Designing a nanobody against a sea anemone C-type lectin domain

A phenylalanine on a helix, with glutamates to one side and an isoleucine to the other, is the landmark of this binding site. It belongs to our target, a C-type lectin domain-containing protein from Nematostella vectensis. Every structure and every change in binding described here is computed, and none is measured.

Target sequence: MGWYVARAACVSLGGDLVKISSEEENQFVRTISASGGSWIGLKRENDGFRWVADNSLISYTSWAPGEPNGSGQCVWMGFTSLTKWDDNFCDYQYGFVCELLV

Starting nanobody: QVQLVESGGGVVQPGRSLRLSCAASGFTSIIDHMGWYRQAPGKQRELVARIRIRDGATNYADSVKGRFTISRDNSKNTMYLQMNSLKPEDTAVYYCAAIFRFGDRLFLEYWGQGTQVTVSS

The predicted pose of the binder on its target:
């Protein structure tokens, strides 16, 4: 599904798209991600990339080489062989990872 | 990979009962919770019930409290949802889900294919 539809799904489940704040978290999210790539809760805004769960500016990054290249506003993560982030068009079809509120 | 298979859905009259089953296979040792979610036509998917694998602690949506019971058979890696006193508003596709923990944070990625429950006269 597209990024906005995926976010809405996560919100309806009591959470939001995943926020990733460290390499350890990044590797964990990769471990549970489905093949074919997954949307994460990072989106390009006018002042940089922000995590949608708490509106914080990006700090930790795991960009693929040459990314972000400006081609899209929504961020996805590849499966284990492609564990890096890429910006892409928000209507492209990927899986997604929700982080649930406790 | 984790695989989840739902069964037990059907068409029933209001006031009747159904029991849903979810069989988990694959890397099930990393699952922290299992849950039932449902999606009615034209609505978003919503939590119905959730059970923590380690100790059996449960969490229910307000709309199903007192009518639905989630349980687990540890010996078979199977989770159940006993649905009593069914109402037309319970009509939905019911999904089993696996929930993972990292620190104090919970993550959801794996879903079953869903089983249809229809409550109508």
């Amino acid at each position: 599904m597209g990024w906005y539809v995926a976010r809405a799904a996560c919100v309806s489940l009591g959470g939001d798209l995943v926020k990733i704040s460290s390499e350890e978290e990044n590797q964990f999210v990769r471990t549970i991600s489905a093949s074919g790539g997954s949307w994460i809760g990072l989106k390009r805004e006018n002042d940089g990339f922000r995590w949608v769960a708490d509106n914080s500016l990006i700090s930790y990054t795991s960009w693929a080489p040459g990314e972000p290249n400006g081609s899209g506003q929504c961020v996805w993560m590849g499966f284990t062989s492609l564990t890096k982030w890429d910006d892409n068009f928000c209507d492209y079809q990927y899986g997604f990872v929700c982080e649930l509120l406790v | 990979q984790v695989q989840l298979v739902e069964s037990g859905g059907g068409v029933v009259q209001p006031g009747r009962s159904l029991r849903l089953s979810c069989a988990a296979s694959g890397f099930t040792s990393i699952i922290d919770h299992m849950g039932w979610y449902r999606q009615a036509p034209g609505k978003q998917r919503e939590l119905v019930a959730r059970i923590r694998i380690r100790d059996g602690a449960t969490n229910y949506a307000d709309s199903v409290k007192g009518r639905f019971t989630i349980s687990r058979d540890n010996s078979k890696n199977t989770m159940y949802l006993q649905m009593n006193s069914l109402k037309p508003e319970d009509t939905a596709v019911y999904y089993c889900a696996a929930i993972f923990r990292f620190g104090d944070r919970l993550f959801l990625e794996y879903w079953g294919q869903g089983t249809q429950v229809t409550v109508s006269s």

Residues are numbered sequentially along each chain, not by an antibody scheme. The landmark is target F28, which shares its helix with E24, E25 and I32. Nearby runs a strand made of C98, E99 and L100.

The starting nanobody meets this surface mainly through CDR3, its third binding loop. Binder L106 and L108 form backbone hydrogen bonds with target L100 and C98, while F107, between them, rests against target V18, F28, I32, V97 and E99. The nanobody's framework leans on target S12 and L13. Each variant is made from the best design so far, called the baseline, and compared with it.

What do R105S, L106H and Y110I do together in CDR3?

Result: Computed binding goes up, and this variant becomes the baseline. Binder position 105 gives up its salt bridges to target E25 and E99, and position 106 loses its backbone pairing with L100, but I110 settles against target I32, which the tyrosine only grazed. The pose shifts: binder F107 leaves V18, F28 and I32, while binder Q1 and F27 reach target T31 and binder I30 reaches F28. No single substitution can take the credit.

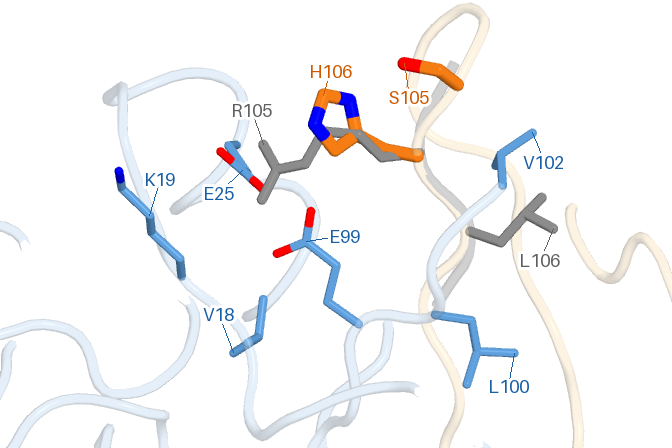
R105S and L106H near target K19, E25, E99, L100 and V102, with old side chains in gray, new ones in orange and target residues in blue. Here and below, any dashes link polar atoms that lie close in one sampled model; the discussion ignores those that don't recur across predictions.

How does the loop respond to two hydrophobic substitutions, S105F and E109L?

Result: Predicted affinity is lower. Binder S105 touched target V102, whereas the phenylalanine finds no lasting partner. L109 keeps the backbone bond to target C98 that E109 makes in this pose, but both it and binder I99 lose contact with target L100. The added hydrophobic surface seems to go unused.

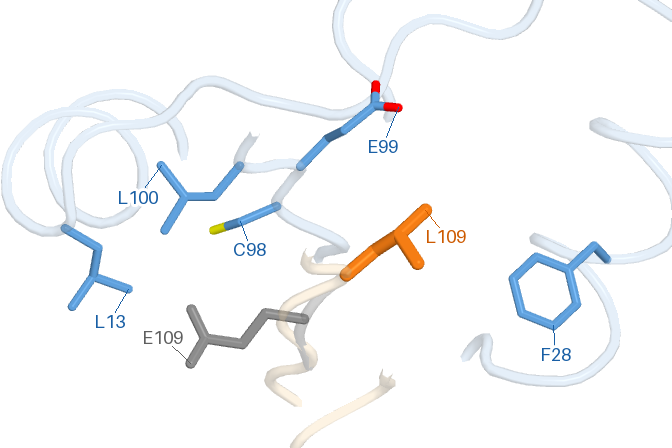
E109L with target L13, F28, C98, E99 and L100.

What about I110L, which moves one branch of a CDR3 side chain?

Result: The calculation strongly disfavors it. Isoleucine sat against target I32, but with leucine the nanobody cannot be placed reliably, so there are no new contacts to interpret. Isoleucine's branch next to the backbone may help shape the loop.

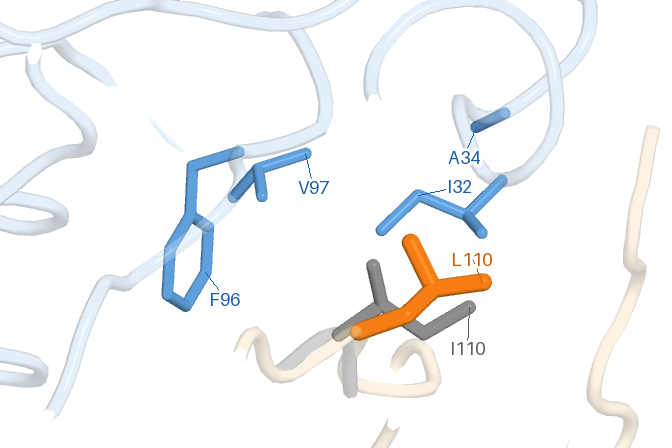
I110L with target I32, A34, F96 and V97.

Over in CDR1, what does I30M do?

Result: Computed binding stays about level, and the baseline keeps I30. The isoleucine's contact with target F28 disappears and methionine makes no stable replacement, while binder I110 picks up target V97. The CDR1 contact appears to be dispensable or easily offset.

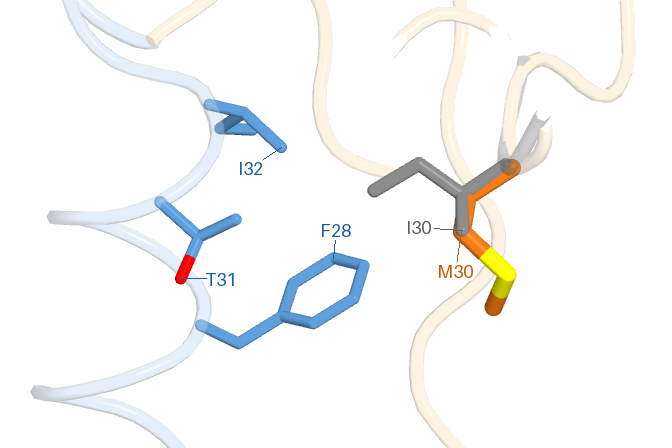
I30M beside target F28, T31 and I32.

What happens when E109S puts a small, neutral side chain in CDR3?

Result: It is predicted to improve binding and is carried forward. Serine retains the backbone bond to target C98 and drops the glutamate's contact with L100, while framework R45 gains target A9. Leucine also removed the charge here, though alongside another substitution, so serine's small size or polarity may be what helps. The contacts do not settle the matter.

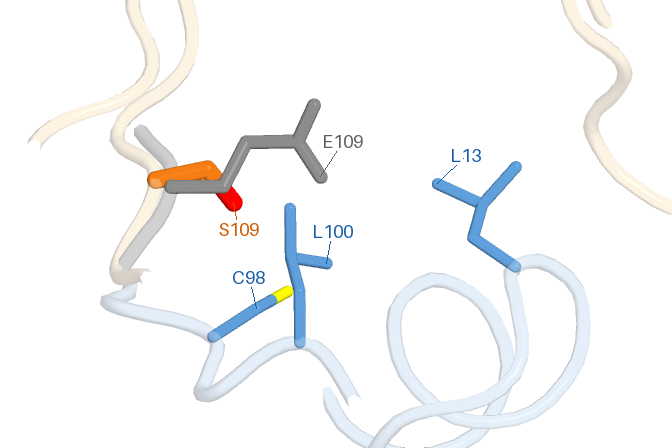
E109S with target L13, C98 and L100.

With serine now next door, how does I110L fare?

Result: Predicted affinity is far lower. As before, a defined contact between binder I110 and target I32 gives way to a complex with no dependable arrangement. The baseline keeps its isoleucine.

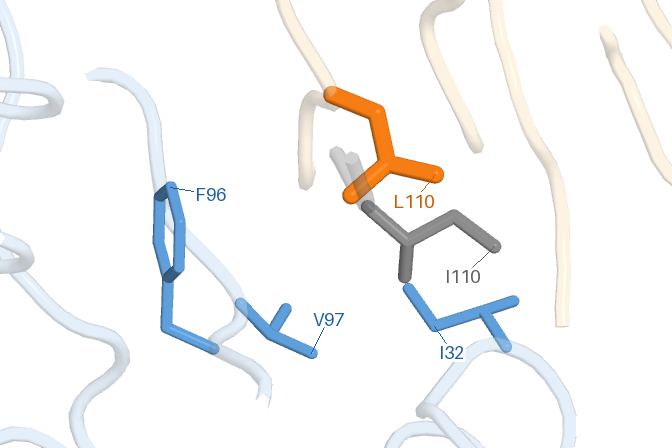
I110L with target I32, F96 and V97.

What comes of pairing S105G with L108I in CDR3?

Result: Computed binding goes down. Glycine loses the serine's faint touch on target V102. Binder L108 lies against target F28, I32 and E99 in this pose, and isoleucine keeps F28 and I32 while trading E99 for V97 and C98. Those contacts show no obvious defect; a floppier loop or a subtly poorer fit could be responsible.

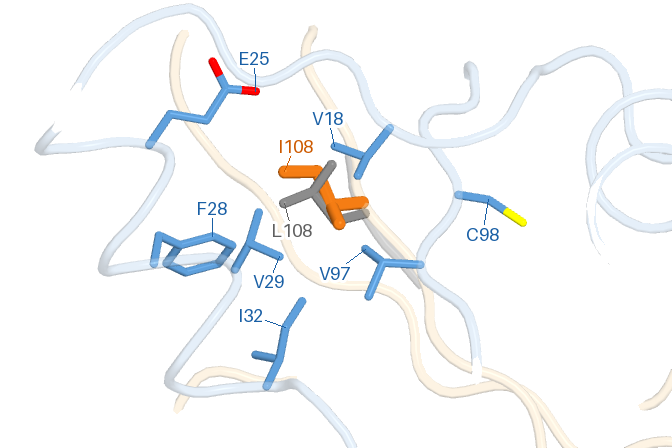
L108I among target V18, F28, I32, V97 and C98.

What if H106L returns this CDR3 position to its starting residue?

Result: Predicted affinity is far higher, giving a new baseline. Histidine hydrogen-bonded to target E99, whereas leucine lies against target L100 and takes over the backbone pairing with it from binder F107. The pose shifts, F107 regains target V18, and binder S105 now bonds to E99. The links from binder Q1 to T31 and from R45 to A9 are lost. A plausible reading is that leucine against leucine draws the loop back into its original alignment with the target strand.

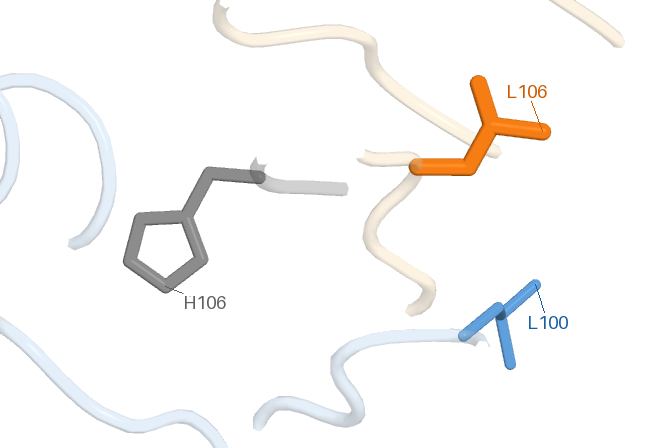
H106L beside target L100, with the old binder laid onto the new pose.

How do F102L and I110Y, removing one CDR3 ring and adding another, play out?

Result: The pair is predicted to impair binding severely. Binder F102 spanned target E24, E25 and F28, and leucine no longer reaches E24. Tyrosine at 110 keeps target I32 but exchanges contact with A34 for a hydrogen bond to the S33 backbone. Either loss of packing could contribute.

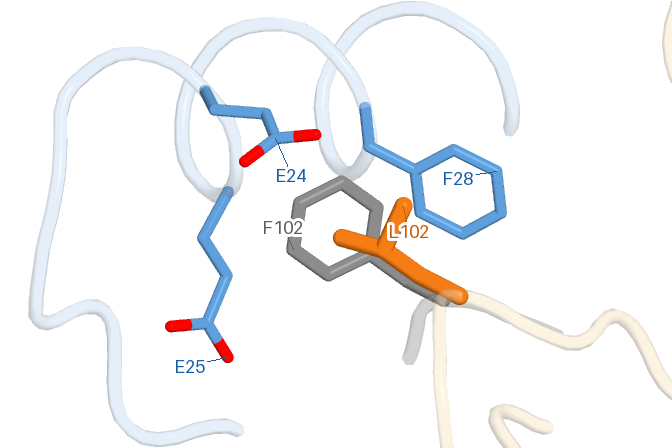
F102L against target E24, E25 and F28.

What is the effect of F100M together with I110L, both in CDR3?

Result: Computed binding drops sharply. Binder F100 covered target F28 and I32, while methionine reaches only I32. Leucine at 110 loses A34 and merely brushes I32, and its neighbors S109 and W111 come away from target I32 and F96, respectively. This end of the loop seems to loosen, although the blame cannot be divided between the substitutions.

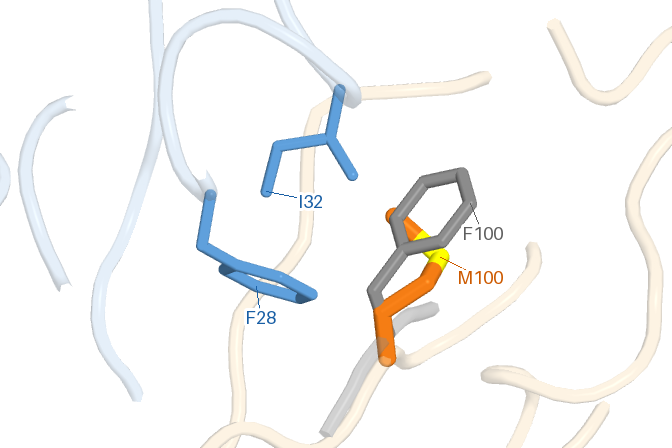
F100M with target F28 and I32.

And what of F102Y with S105R, near the middle of CDR3?

Result: The calculation favors this variant, and both substitutions join the baseline. Tyrosine preserves the ring's contacts with target E24, E25 and F28 and adds a hydrogen bond to E24. Arginine replaces serine's hydrogen bond to E99 with salt bridges to E25 and E99. A hydroxyl and a positive charge both suit this acidic patch, though their separate contributions are unknown. Elsewhere, binder Q1 gains a bond to the target S35 backbone and binder F100 slips off F28.

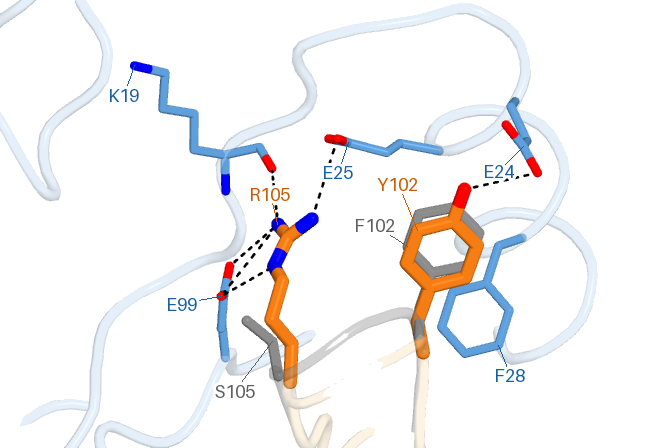
F102Y and S105R with target K19, E24, E25, F28 and E99.

What does A57S do in CDR2?

Result: Predicted affinity is essentially unchanged, so A57 stays. Neither alanine nor serine holds a contact with the target. Binder Q1 loses its hydrogen bonds to the backbone of target S33 and S35, which suggests that they count for little.

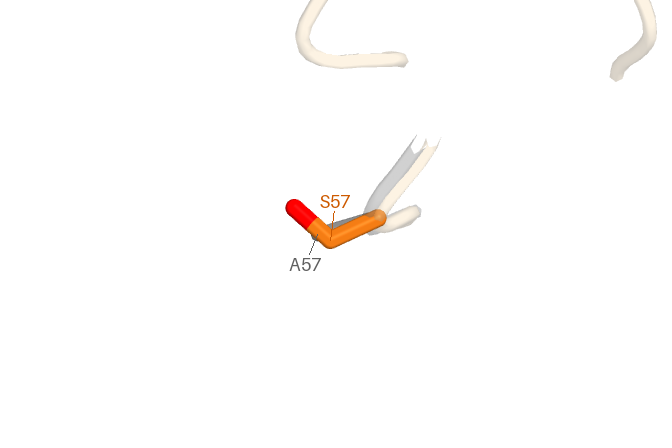
A57S, with no target residue close enough to be drawn.

How do the nonaromatic side chains of Y102V and F107M fare in CDR3?

Result: Computed binding falls. Valine retains target F28 but loses E24 and E25, including the tyrosine's hydrogen bond. Methionine keeps target V18 and I32 and finds V29, but gives up the phenylalanine's contacts with F28, V97 and E99. Broad rings probably cover these surfaces better than short or flexible chains.

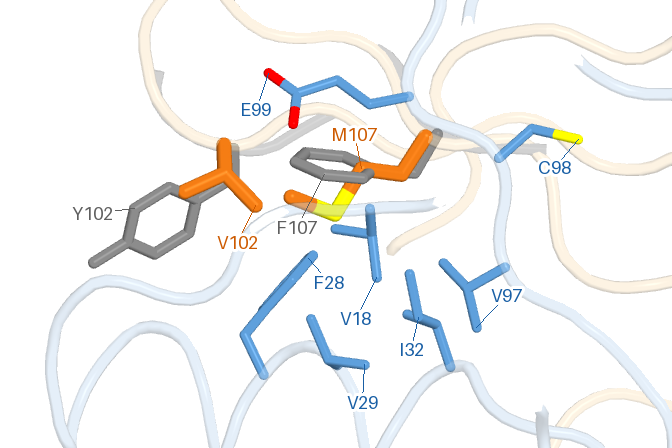
F107M and Y102V with target V18, F28, V29, I32, V97 and E99.

What happens with I99Y, near the start of CDR3?

Result: It is disfavored by the calculation. Both side chains touch target L100, but with tyrosine, framework Q44 loses target A8 and binder F107 loses V97. The larger ring may nudge the surrounding interface out of place.

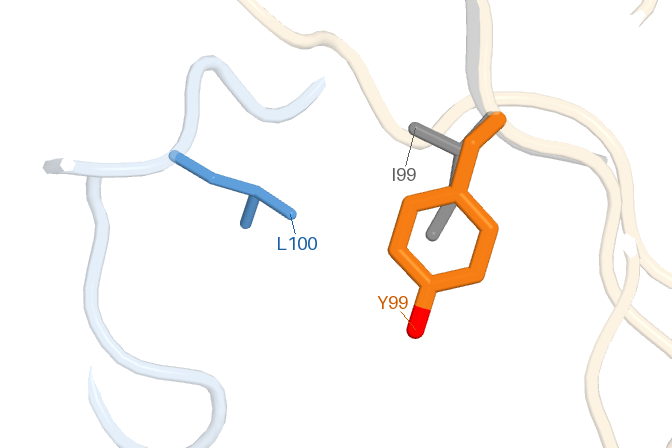
I99Y beside target L100.

What follows from combining Y102F, D104P and I110L in CDR3?

Result: Predicted affinity is lower. Phenylalanine keeps its place on the target helix but cannot hydrogen-bond to E24, and proline loses the aspartate's marginal contact with target V102. Leucine retains both I32 and A34 this time, so lost contacts at 110 do not explain the outcome. The missing hydroxyl, proline's rigidity and leucine's shape are all candidates.

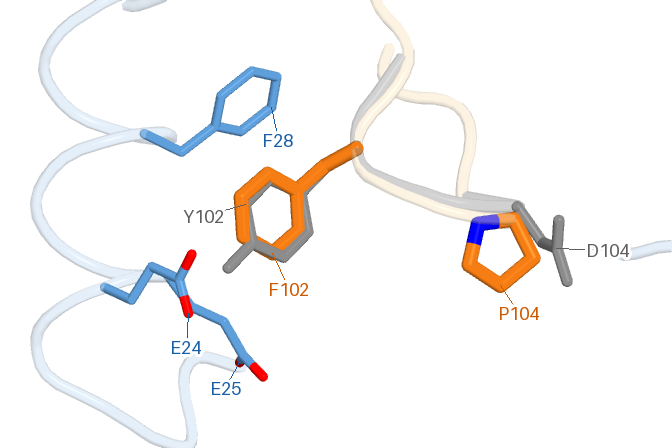
Y102F and D104P with target E24, E25 and F28.

How does CDR3 take to R101Y and F107V?

Result: Computed binding goes down steeply. Position 101 only skims target F28, whether it is arginine or tyrosine. Valine at 107 holds F28 and I32 but loses V18, V97 and E99, and binder Y102 comes away from E24. An underfilled hydrophobic patch is a likely cause, though F107V is not tested alone.

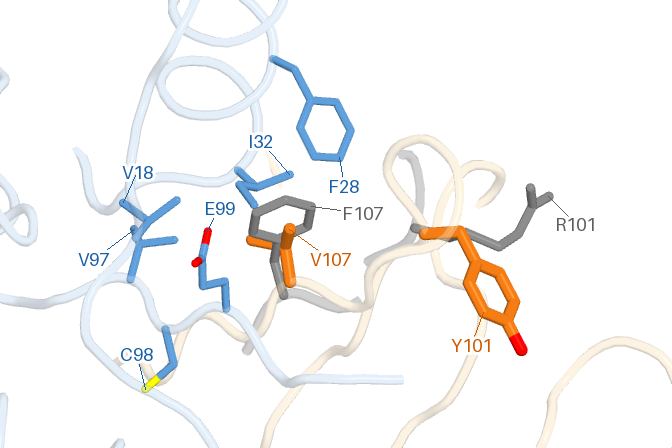
F107V and R101Y with target V18, F28, I32, V97 and E99.

The best design overall is the baseline established by F102Y and S105R. Its modelled interface is confident, and its predicted binding is far better than that of the start. Because positions 105 and 106 return to their original residues, the net substitutions are just F102Y, E109S and Y110I.

Final nanobody: QVQLVESGGGVVQPGRSLRLSCAASGFTSIIDHMGWYRQAPGKQRELVARIRIRDGATNYADSVKGRFTISRDNSKNTMYLQMNSLKPEDTAVYYCAAIFRYGDRLFLSIWGQGTQVTVSS

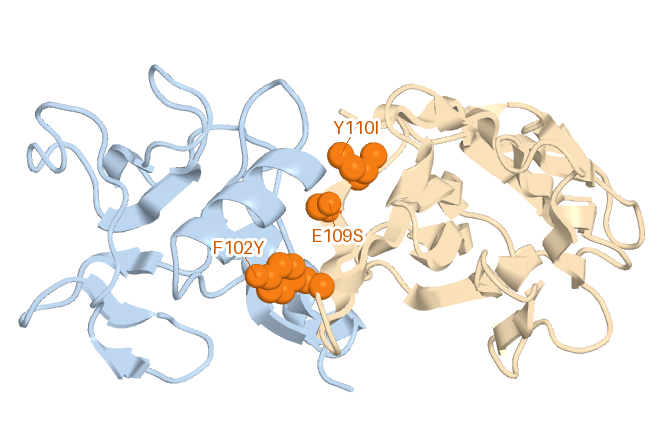
The final complex, with the target in pale blue, the binder in pale orange and side chains that differ from the start as orange spheres.

Against this target, the predictions favor a CDR3 that pairs with the strand while covering the neighboring helix. Binder L106 and L108 supply backbone bonds to target L100 and C98, and leucine is strongly preferred to histidine at 106. Between them, a large aromatic residue, F107, spans the hydrophobic patch around target F28 and I32. A small serine at 109 and an isoleucine at 110 gather around I32, supported by binder F100, while framework Y37 and W111 cover target L13. For the acidic patch of E24, E25 and E99, the favored combination is tyrosine at binder position 102 and arginine at 105.

The predictions argue against tyrosine at binder position 99 and leucine at 110, which fares worse in every variant that carries it. Variants that remove the rings at 100, 102 or 107 are also disfavored, although each includes another substitution. Hydrophobic character alone does not appear to be enough here, since side-chain shape matters too.